Biochemist: The target is a DUF1905 domain-containing protein from Actinomycetes: MRFTFTNELWRWAARRELWTFVTLSPEADDQIVAMVGDMTNGWGSIRVDARVGQTSFRTSIFPAGDQGAYVLPVKRAVRDAEGLELGVRVTAEIVLVDF

The starting nanobody, numbered sequentially along its chain, is: EVQLVESGGGLVQPGGSLRLSCAASGFTISDYFMSWVRQAPGKGLEWIGTIYDPGVIRYNPSLKSLVTISRDNSKNTLYLQMNSLRAEDTATYYCAAITLATIIGGSRKYDYWGQGTTVTVSS

Here is the predicted structure of the unmutated complex.
């Protein structure tokens, strides 16, 4: 089950650790919420295989931000490999794993 | 050094309410995602809910109407308010913590678990 979305790259500056994310589109978020409900094994996050540009990586999506939509972490190594800066629009593909 | 200690369990009548506490030491709970999980006798673990950030809380849909998760950062304590308790809510209740780094790494393991507090709902 593959989801594709485009949104701006943003940094979660309110935490001591400065992590960078792309919020899932409303369409992808709604589909995933309807599909997964509760997380397997008592978790509120979903493991995904993701691709941004030419870079593939595994991470988890989880609810964050004012609206509580799922967000995709985009680590420094991915940002460097793809030349991404904060505020640019990023297209990502994700596949849910072991949900 | 790191400890999560649940308290507030005990015997409660059906229809009653109970507030559980989870006191954390060795780390600051606002830096973690915090969850409540329960295990009824002879059953597997059942996720109750997770607080990710102030105002960002997700609950098990089956329990959503019965429970409220909150935290008090000044006391480094997580709370679980349970209302309208039933016999089926008899379980050991655990709090658990996971770092953002662990979630981002794709792990499904909590970094820390408490030892649990037992709630018995009986007449």

Structural biologist: All structures and binding effects here come from computed models of the complex, not from measurements.

Biochemist: What does the binder mutation I104->A do?

Structural biologist: I104, in CDR3, lies against the target's W19, F21, P73 and K75, and its backbone hydrogen-bonds to T59. Alanine is computed to be favorable and enters the reference. It keeps the W19, P73 and T59 contacts while the binder's L100 takes over F21, so a small side chain may fit more easily.

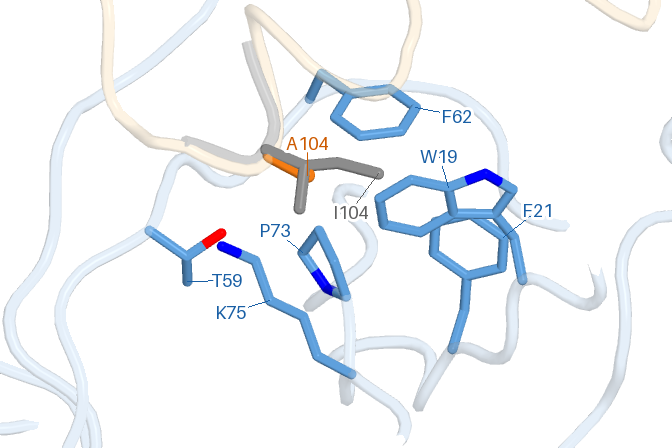
I104->A near target W19, T59 and P73, with the old side chain gray, the new one orange and target residues blue. Only one of the repeated predictions is pictured each time, with dashes for its possible hydrogen bonds; only those that persist from model to model count as bonds in the text.

Biochemist: And R58->T in the binder's CDR2?

Structural biologist: The arginine touches target P63 and hydrogen-bonds to the G68 backbone. The variant scores level with the reference and is not kept. Threonine bonds to the backbones of target P63 and G65, apparently an even trade.

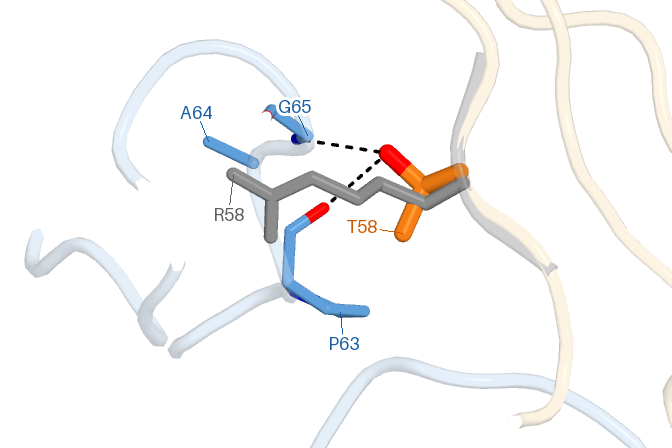
R58->T near target P63, A64 and G65, with the old binder overlaid on the new pose.

Biochemist: What about G105->D?

Structural biologist: This CDR3 glycine only grazes the target's R58 and K75. Aspartate brings a predicted gain and is carried forward. It forms a salt bridge with K75, the likely reason, and another appears between binder K64 and target D38.

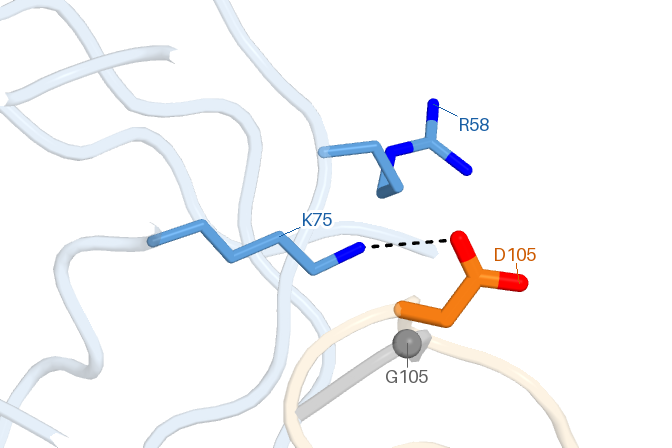
G105->D with target R58 and K75.

Biochemist: How do Y52->W and K109->E fare together?

Structural biologist: Y52, in CDR2, rests on target G44, F62 and P63 and hydrogen-bonds to the G44 and S45 backbones. K109, in CDR3, just brushes target W43. The pair scores below the reference. Tryptophan leaves G44 and F62 for W12 and A64, and glutamate finds no lasting partner. The larger ring may fit poorly, though either mutation could be responsible.

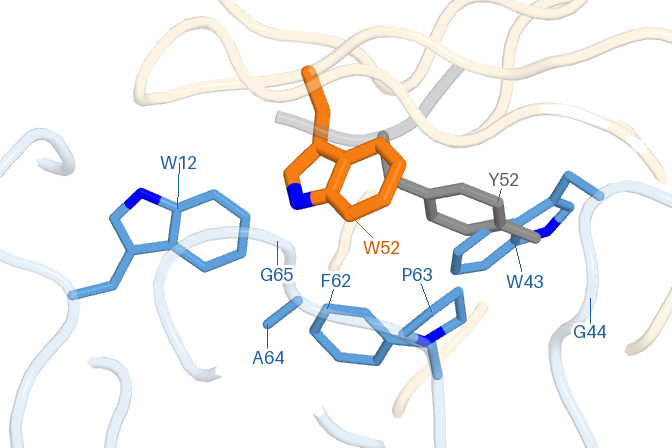
Y52->W among target W12, G44, F62, P63 and A64.

Biochemist: What happens with G106->Q?

Structural biologist: The backbone of this CDR3 glycine hydrogen-bonds to target R47. Glutamine is computed to be unfavorable. It reaches target R47, R58 and T59, but binder I103 loses its backbone-to-backbone bond with target S60. Adding a side chain probably disturbs the loop's pairing with that strand.

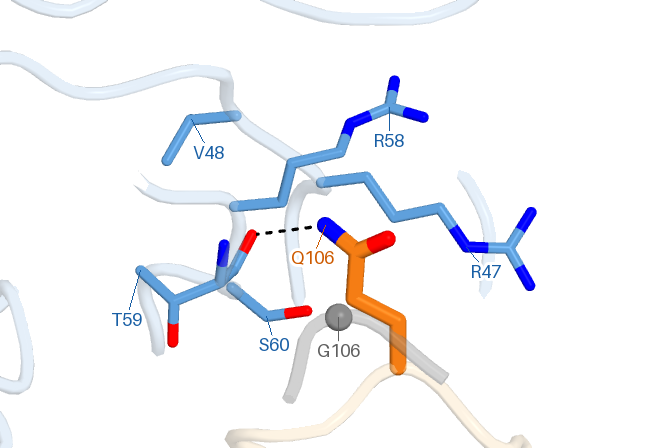
G106->Q beside target R47, R58, T59 and S60.

Biochemist: And Y52->M with R108->V?

Structural biologist: Y52 covers target G44, F62 and P63, while R108, in CDR3, lies against target W43 and the like-charged R47. The prediction is essentially unchanged, so the reference stands. Methionine keeps F62 and adds W12 and A64; valine touches only R47. Relief of charge repulsion might offset the lost contacts, but the effects cannot be separated.

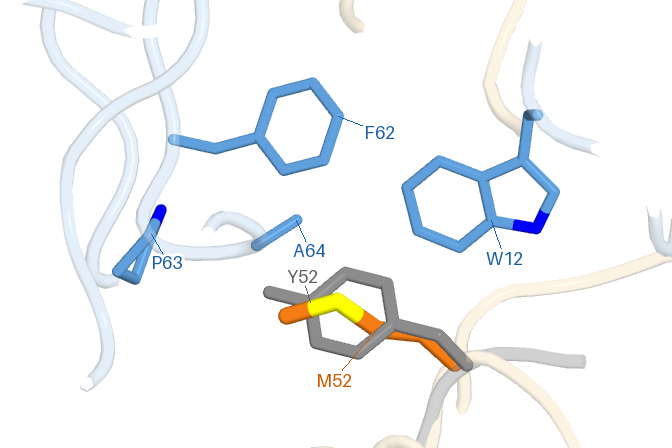
Y52->M near target W12, F62 and A64, with the old binder overlaid on the new pose.

Biochemist: What about Y52->V alone?

Structural biologist: Removing the ring from target G44, F62 and P63 this way gives a predicted loss. Valine touches target W12 and makes a backbone bond to R15, but seems too short to fill the tyrosine's place.

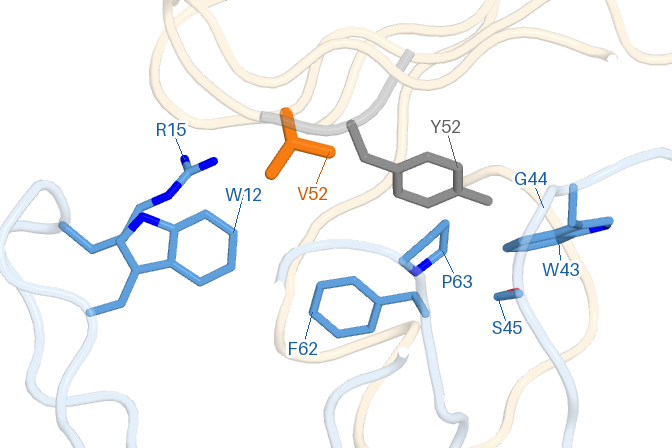
Y52->V with target W12, R15, G44, F62 and P63.

Biochemist: How does L100->I compare?

Structural biologist: This CDR3 leucine nestles among the target's aromatic W12, W19, F21 and F62. Isoleucine scores about the same and is not adopted. It contacts only W12 and W19, suggesting some tolerance in hydrophobic shape here.

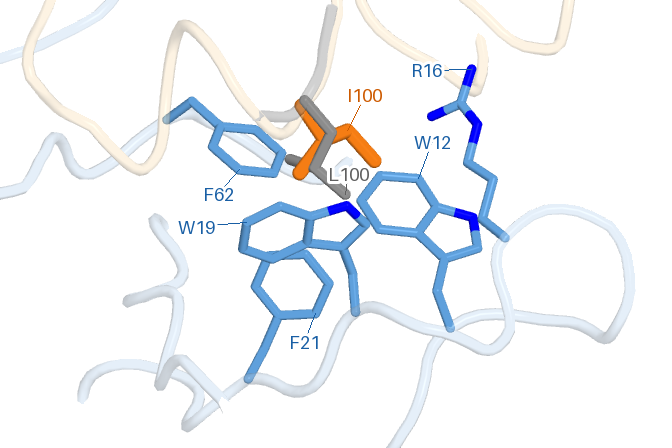
L100->I among target W12, W19, F21 and F62.

Biochemist: And the binder's Y59->F?

Structural biologist: Y59, in CDR2, scarcely reaches target D38. The mutation is computed to be neutral, leaving the reference as it is. Phenylalanine makes no consistent target contact, so the hydroxyl probably contributes little.

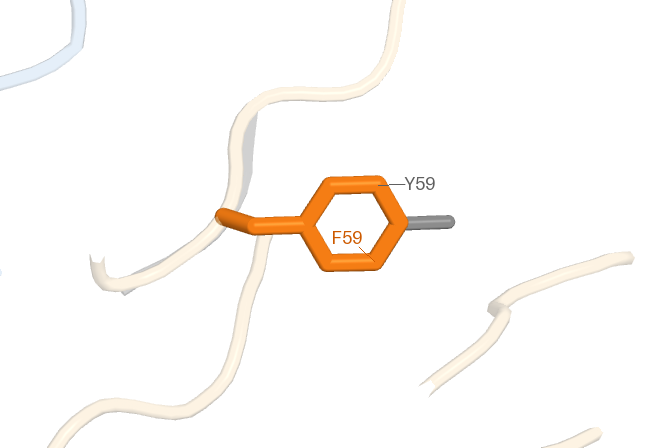
Y59->F, with no target residue close enough to draw.

Biochemist: What does P54->T do?

Structural biologist: This CDR2 proline sits against target D66. Threonine scores below the reference. It touches target W12 instead, and although new contacts form elsewhere, binder K64 loses target D38 and binder A104 loses target K75. Proline's rigidity may help position the loop.

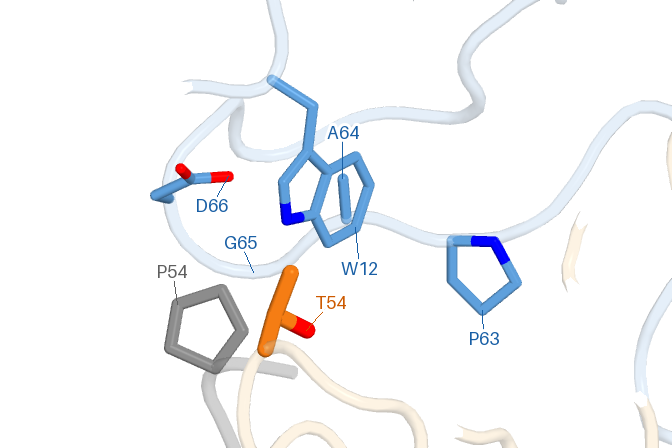
P54->T near target W12 and D66.

Biochemist: What about Y52->F?

Structural biologist: Tyrosine contacts target G44, F62 and P63, with hydrogen bonds to the G44 and S45 backbones. Phenylalanine is a predicted gain and joins the reference. The packing survives without those bonds, so perhaps they do not repay the cost of burying a hydroxyl.

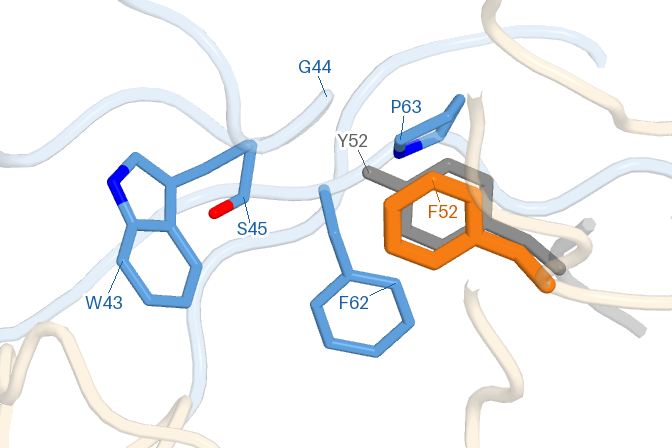
Y52->F with target G44, S45, F62 and P63.

Biochemist: And I103->L together with A104->S?

Structural biologist: In CDR3, I103 pairs with the target's S60 backbone and touches F62, while A104 meets target W19, P73 and K75. The variant scores far below the reference. Leucine adds target W43 but loses the backbone pairing, and serine loses K75. Altered branching may disturb the loop, or a hydroxyl may suit the nonpolar patch poorly; neither mutation is tested alone.

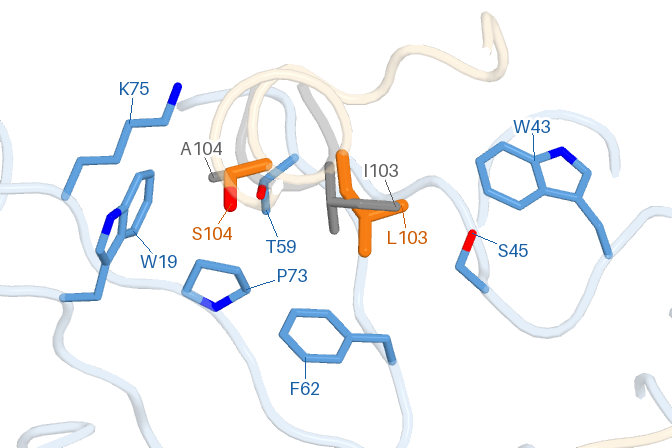
I103->L and A104->S near target W19, W43, F62, P73 and K75.

Biochemist: How about V56->Q with S107->E?

Structural biologist: V56, in CDR2, touches target P63, and S107, in CDR3, has no stable partner. The pair is computed to be favorable, and both are kept. Glutamine extends along target P63, A64 and G65, while glutamate remains unengaged. The longer reach could explain it, but a contribution from the added charge cannot be excluded.

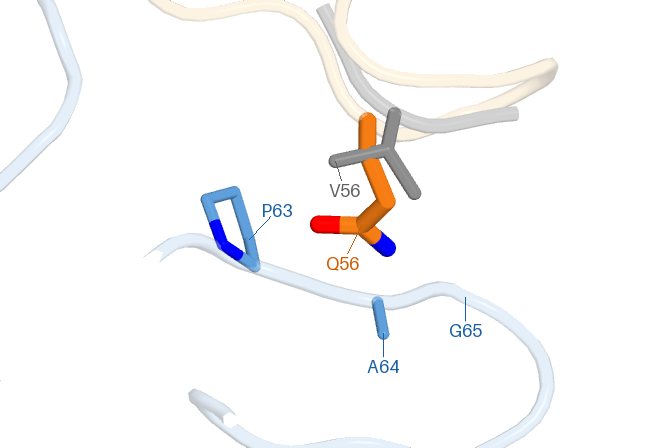
V56->Q beside target P63, A64 and G65.

Biochemist: What happens with F52->I and G106->K?

Structural biologist: F52 lies on target G44, S45, F62 and P63, and G106 bonds to target R47. The predicted loss is large. The binder shifts, leaving isoleucine on target A64 and lysine hardly reaching R47 and S60. Both the missing ring and a positive side chain near R47 are plausible causes.

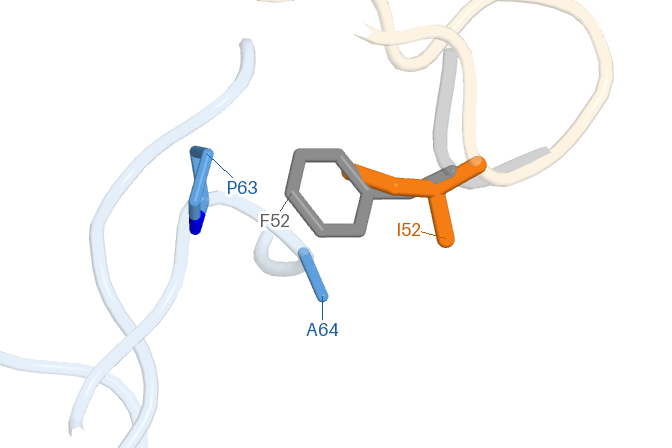
F52->I near target P63 and A64, with the old binder overlaid on the new pose.

Biochemist: And T50->Q with R108->M?

Structural biologist: T50, in CDR2, hydrogen-bonds to the target's W43 backbone. R108 touches target W43 and R47 and now bonds to S45. This variant is computed to be strongly unfavorable. Glutamine only skims target G44 and P63, and methionine keeps the packing without the bonds. Lost hydrogen bonding at either position may be responsible.

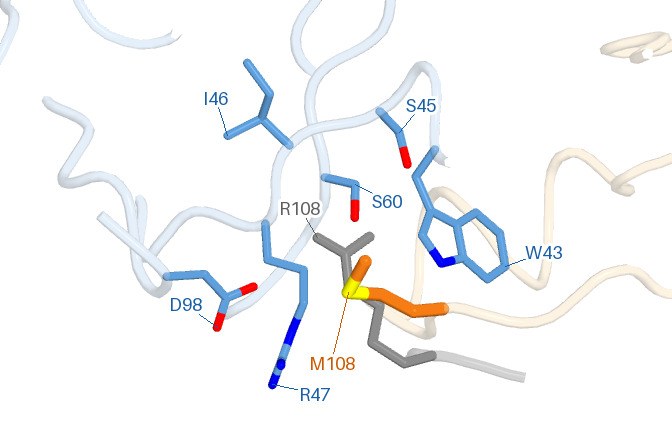
R108->M with target W43, S45 and R47.

Biochemist: What about D53->Q with Y110->V?

Structural biologist: D53, in CDR2, bonds to the target's G65 backbone, and Y110, in CDR3, leans on target W43. The variant scores above the reference and replaces it. Glutamine contacts target W12 and A64, bonding to the latter's backbone. Valine keeps W43, which binder framework residue V37 now also touches. Either the glutamine's reach or extra room around W43 could account for the gain.

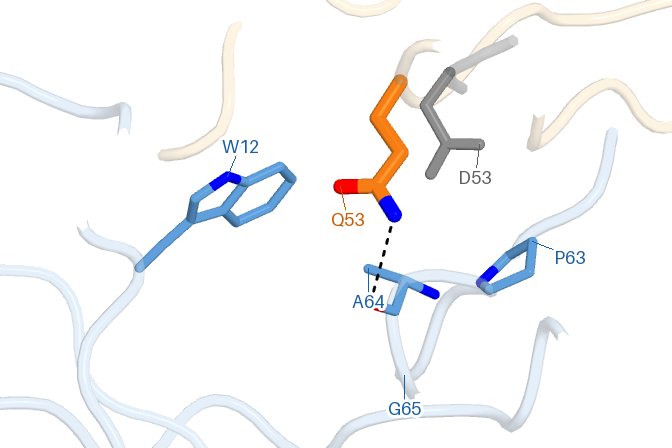
D53->Q near target W12, A64 and G65.

Biochemist: How does R108->Y fare?

Structural biologist: R108 now lies against target N41, R47 and D98 and bonds to the D98 backbone. Tyrosine brings a large predicted loss. It touches target N41, G42 and R47 and bonds to the R47 backbone, but gives up D98. Since valine is tolerated alongside Y52->M, a bulky, rigid ring may be more of a problem than the absence of arginine.

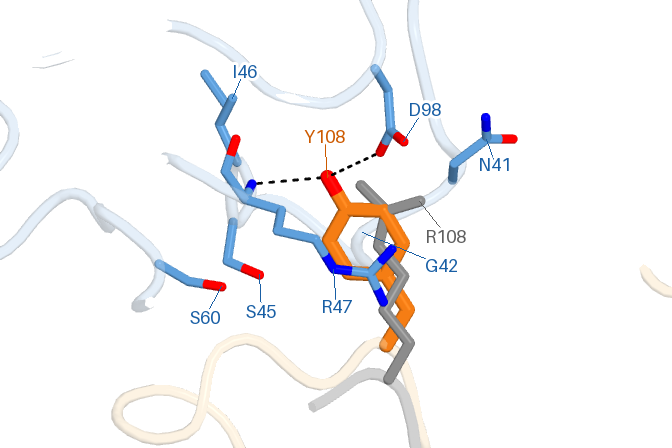
R108->Y among target N41, G42, R47 and D98.

Biochemist: Which design comes out best overall?

Structural biologist: The one carrying Y52->F, D53->Q, V56->Q, I104->A, G105->D, S107->E and Y110->V. It scores far above the start, with a confidently predicted interface. Its sequence is: EVQLVESGGGLVQPGGSLRLSCAASGFTISDYFMSWVRQAPGKGLEWIGTIFQPGQIRYNPSLKSLVTISRDNSKNTLYLQMNSLRAEDTATYYCAAITLATIADGERKVDYWGQGTTVTVSS

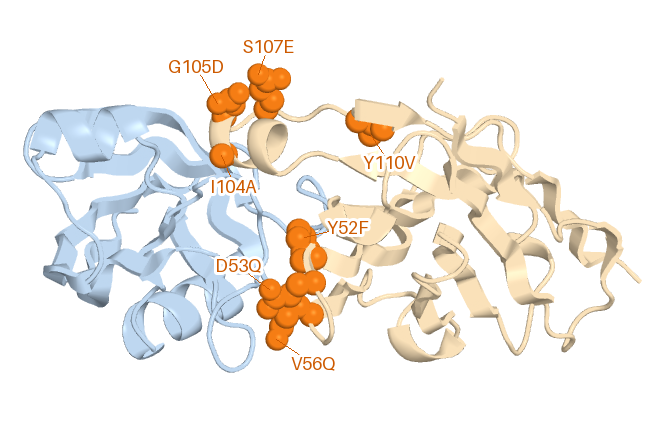
The final complex, with the target pale blue, the binder pale orange and side chains that differ from the start as orange spheres.

Biochemist: So what does this target want from a binder?

Structural biologist: The predictions favor hydrophobic cover for its aromatic residues. Binder F33, F52, L100 and I103 surround target F62, and binder V37, W47, I98, V110 and W113 surround target W43. Phenylalanine does best at position 52, while 100 accepts leucine or isoleucine.

They also favor a CDR3 whose backbone lies close against the target's strands, with I103, a small A104 and G106 bonding to target S60, T59 and R47 respectively, and an acidic residue at 105 facing target K75. Glutamines at binder positions 53 and 56 and valine at 110 look suitable, though each is supported only as part of a pair.

The models argue for keeping the binder's P54 and, less firmly, T50 and R108. They argue against valine at 52, tyrosine at 108, a long side chain at 106, and changes that break the backbone pairing with target S60.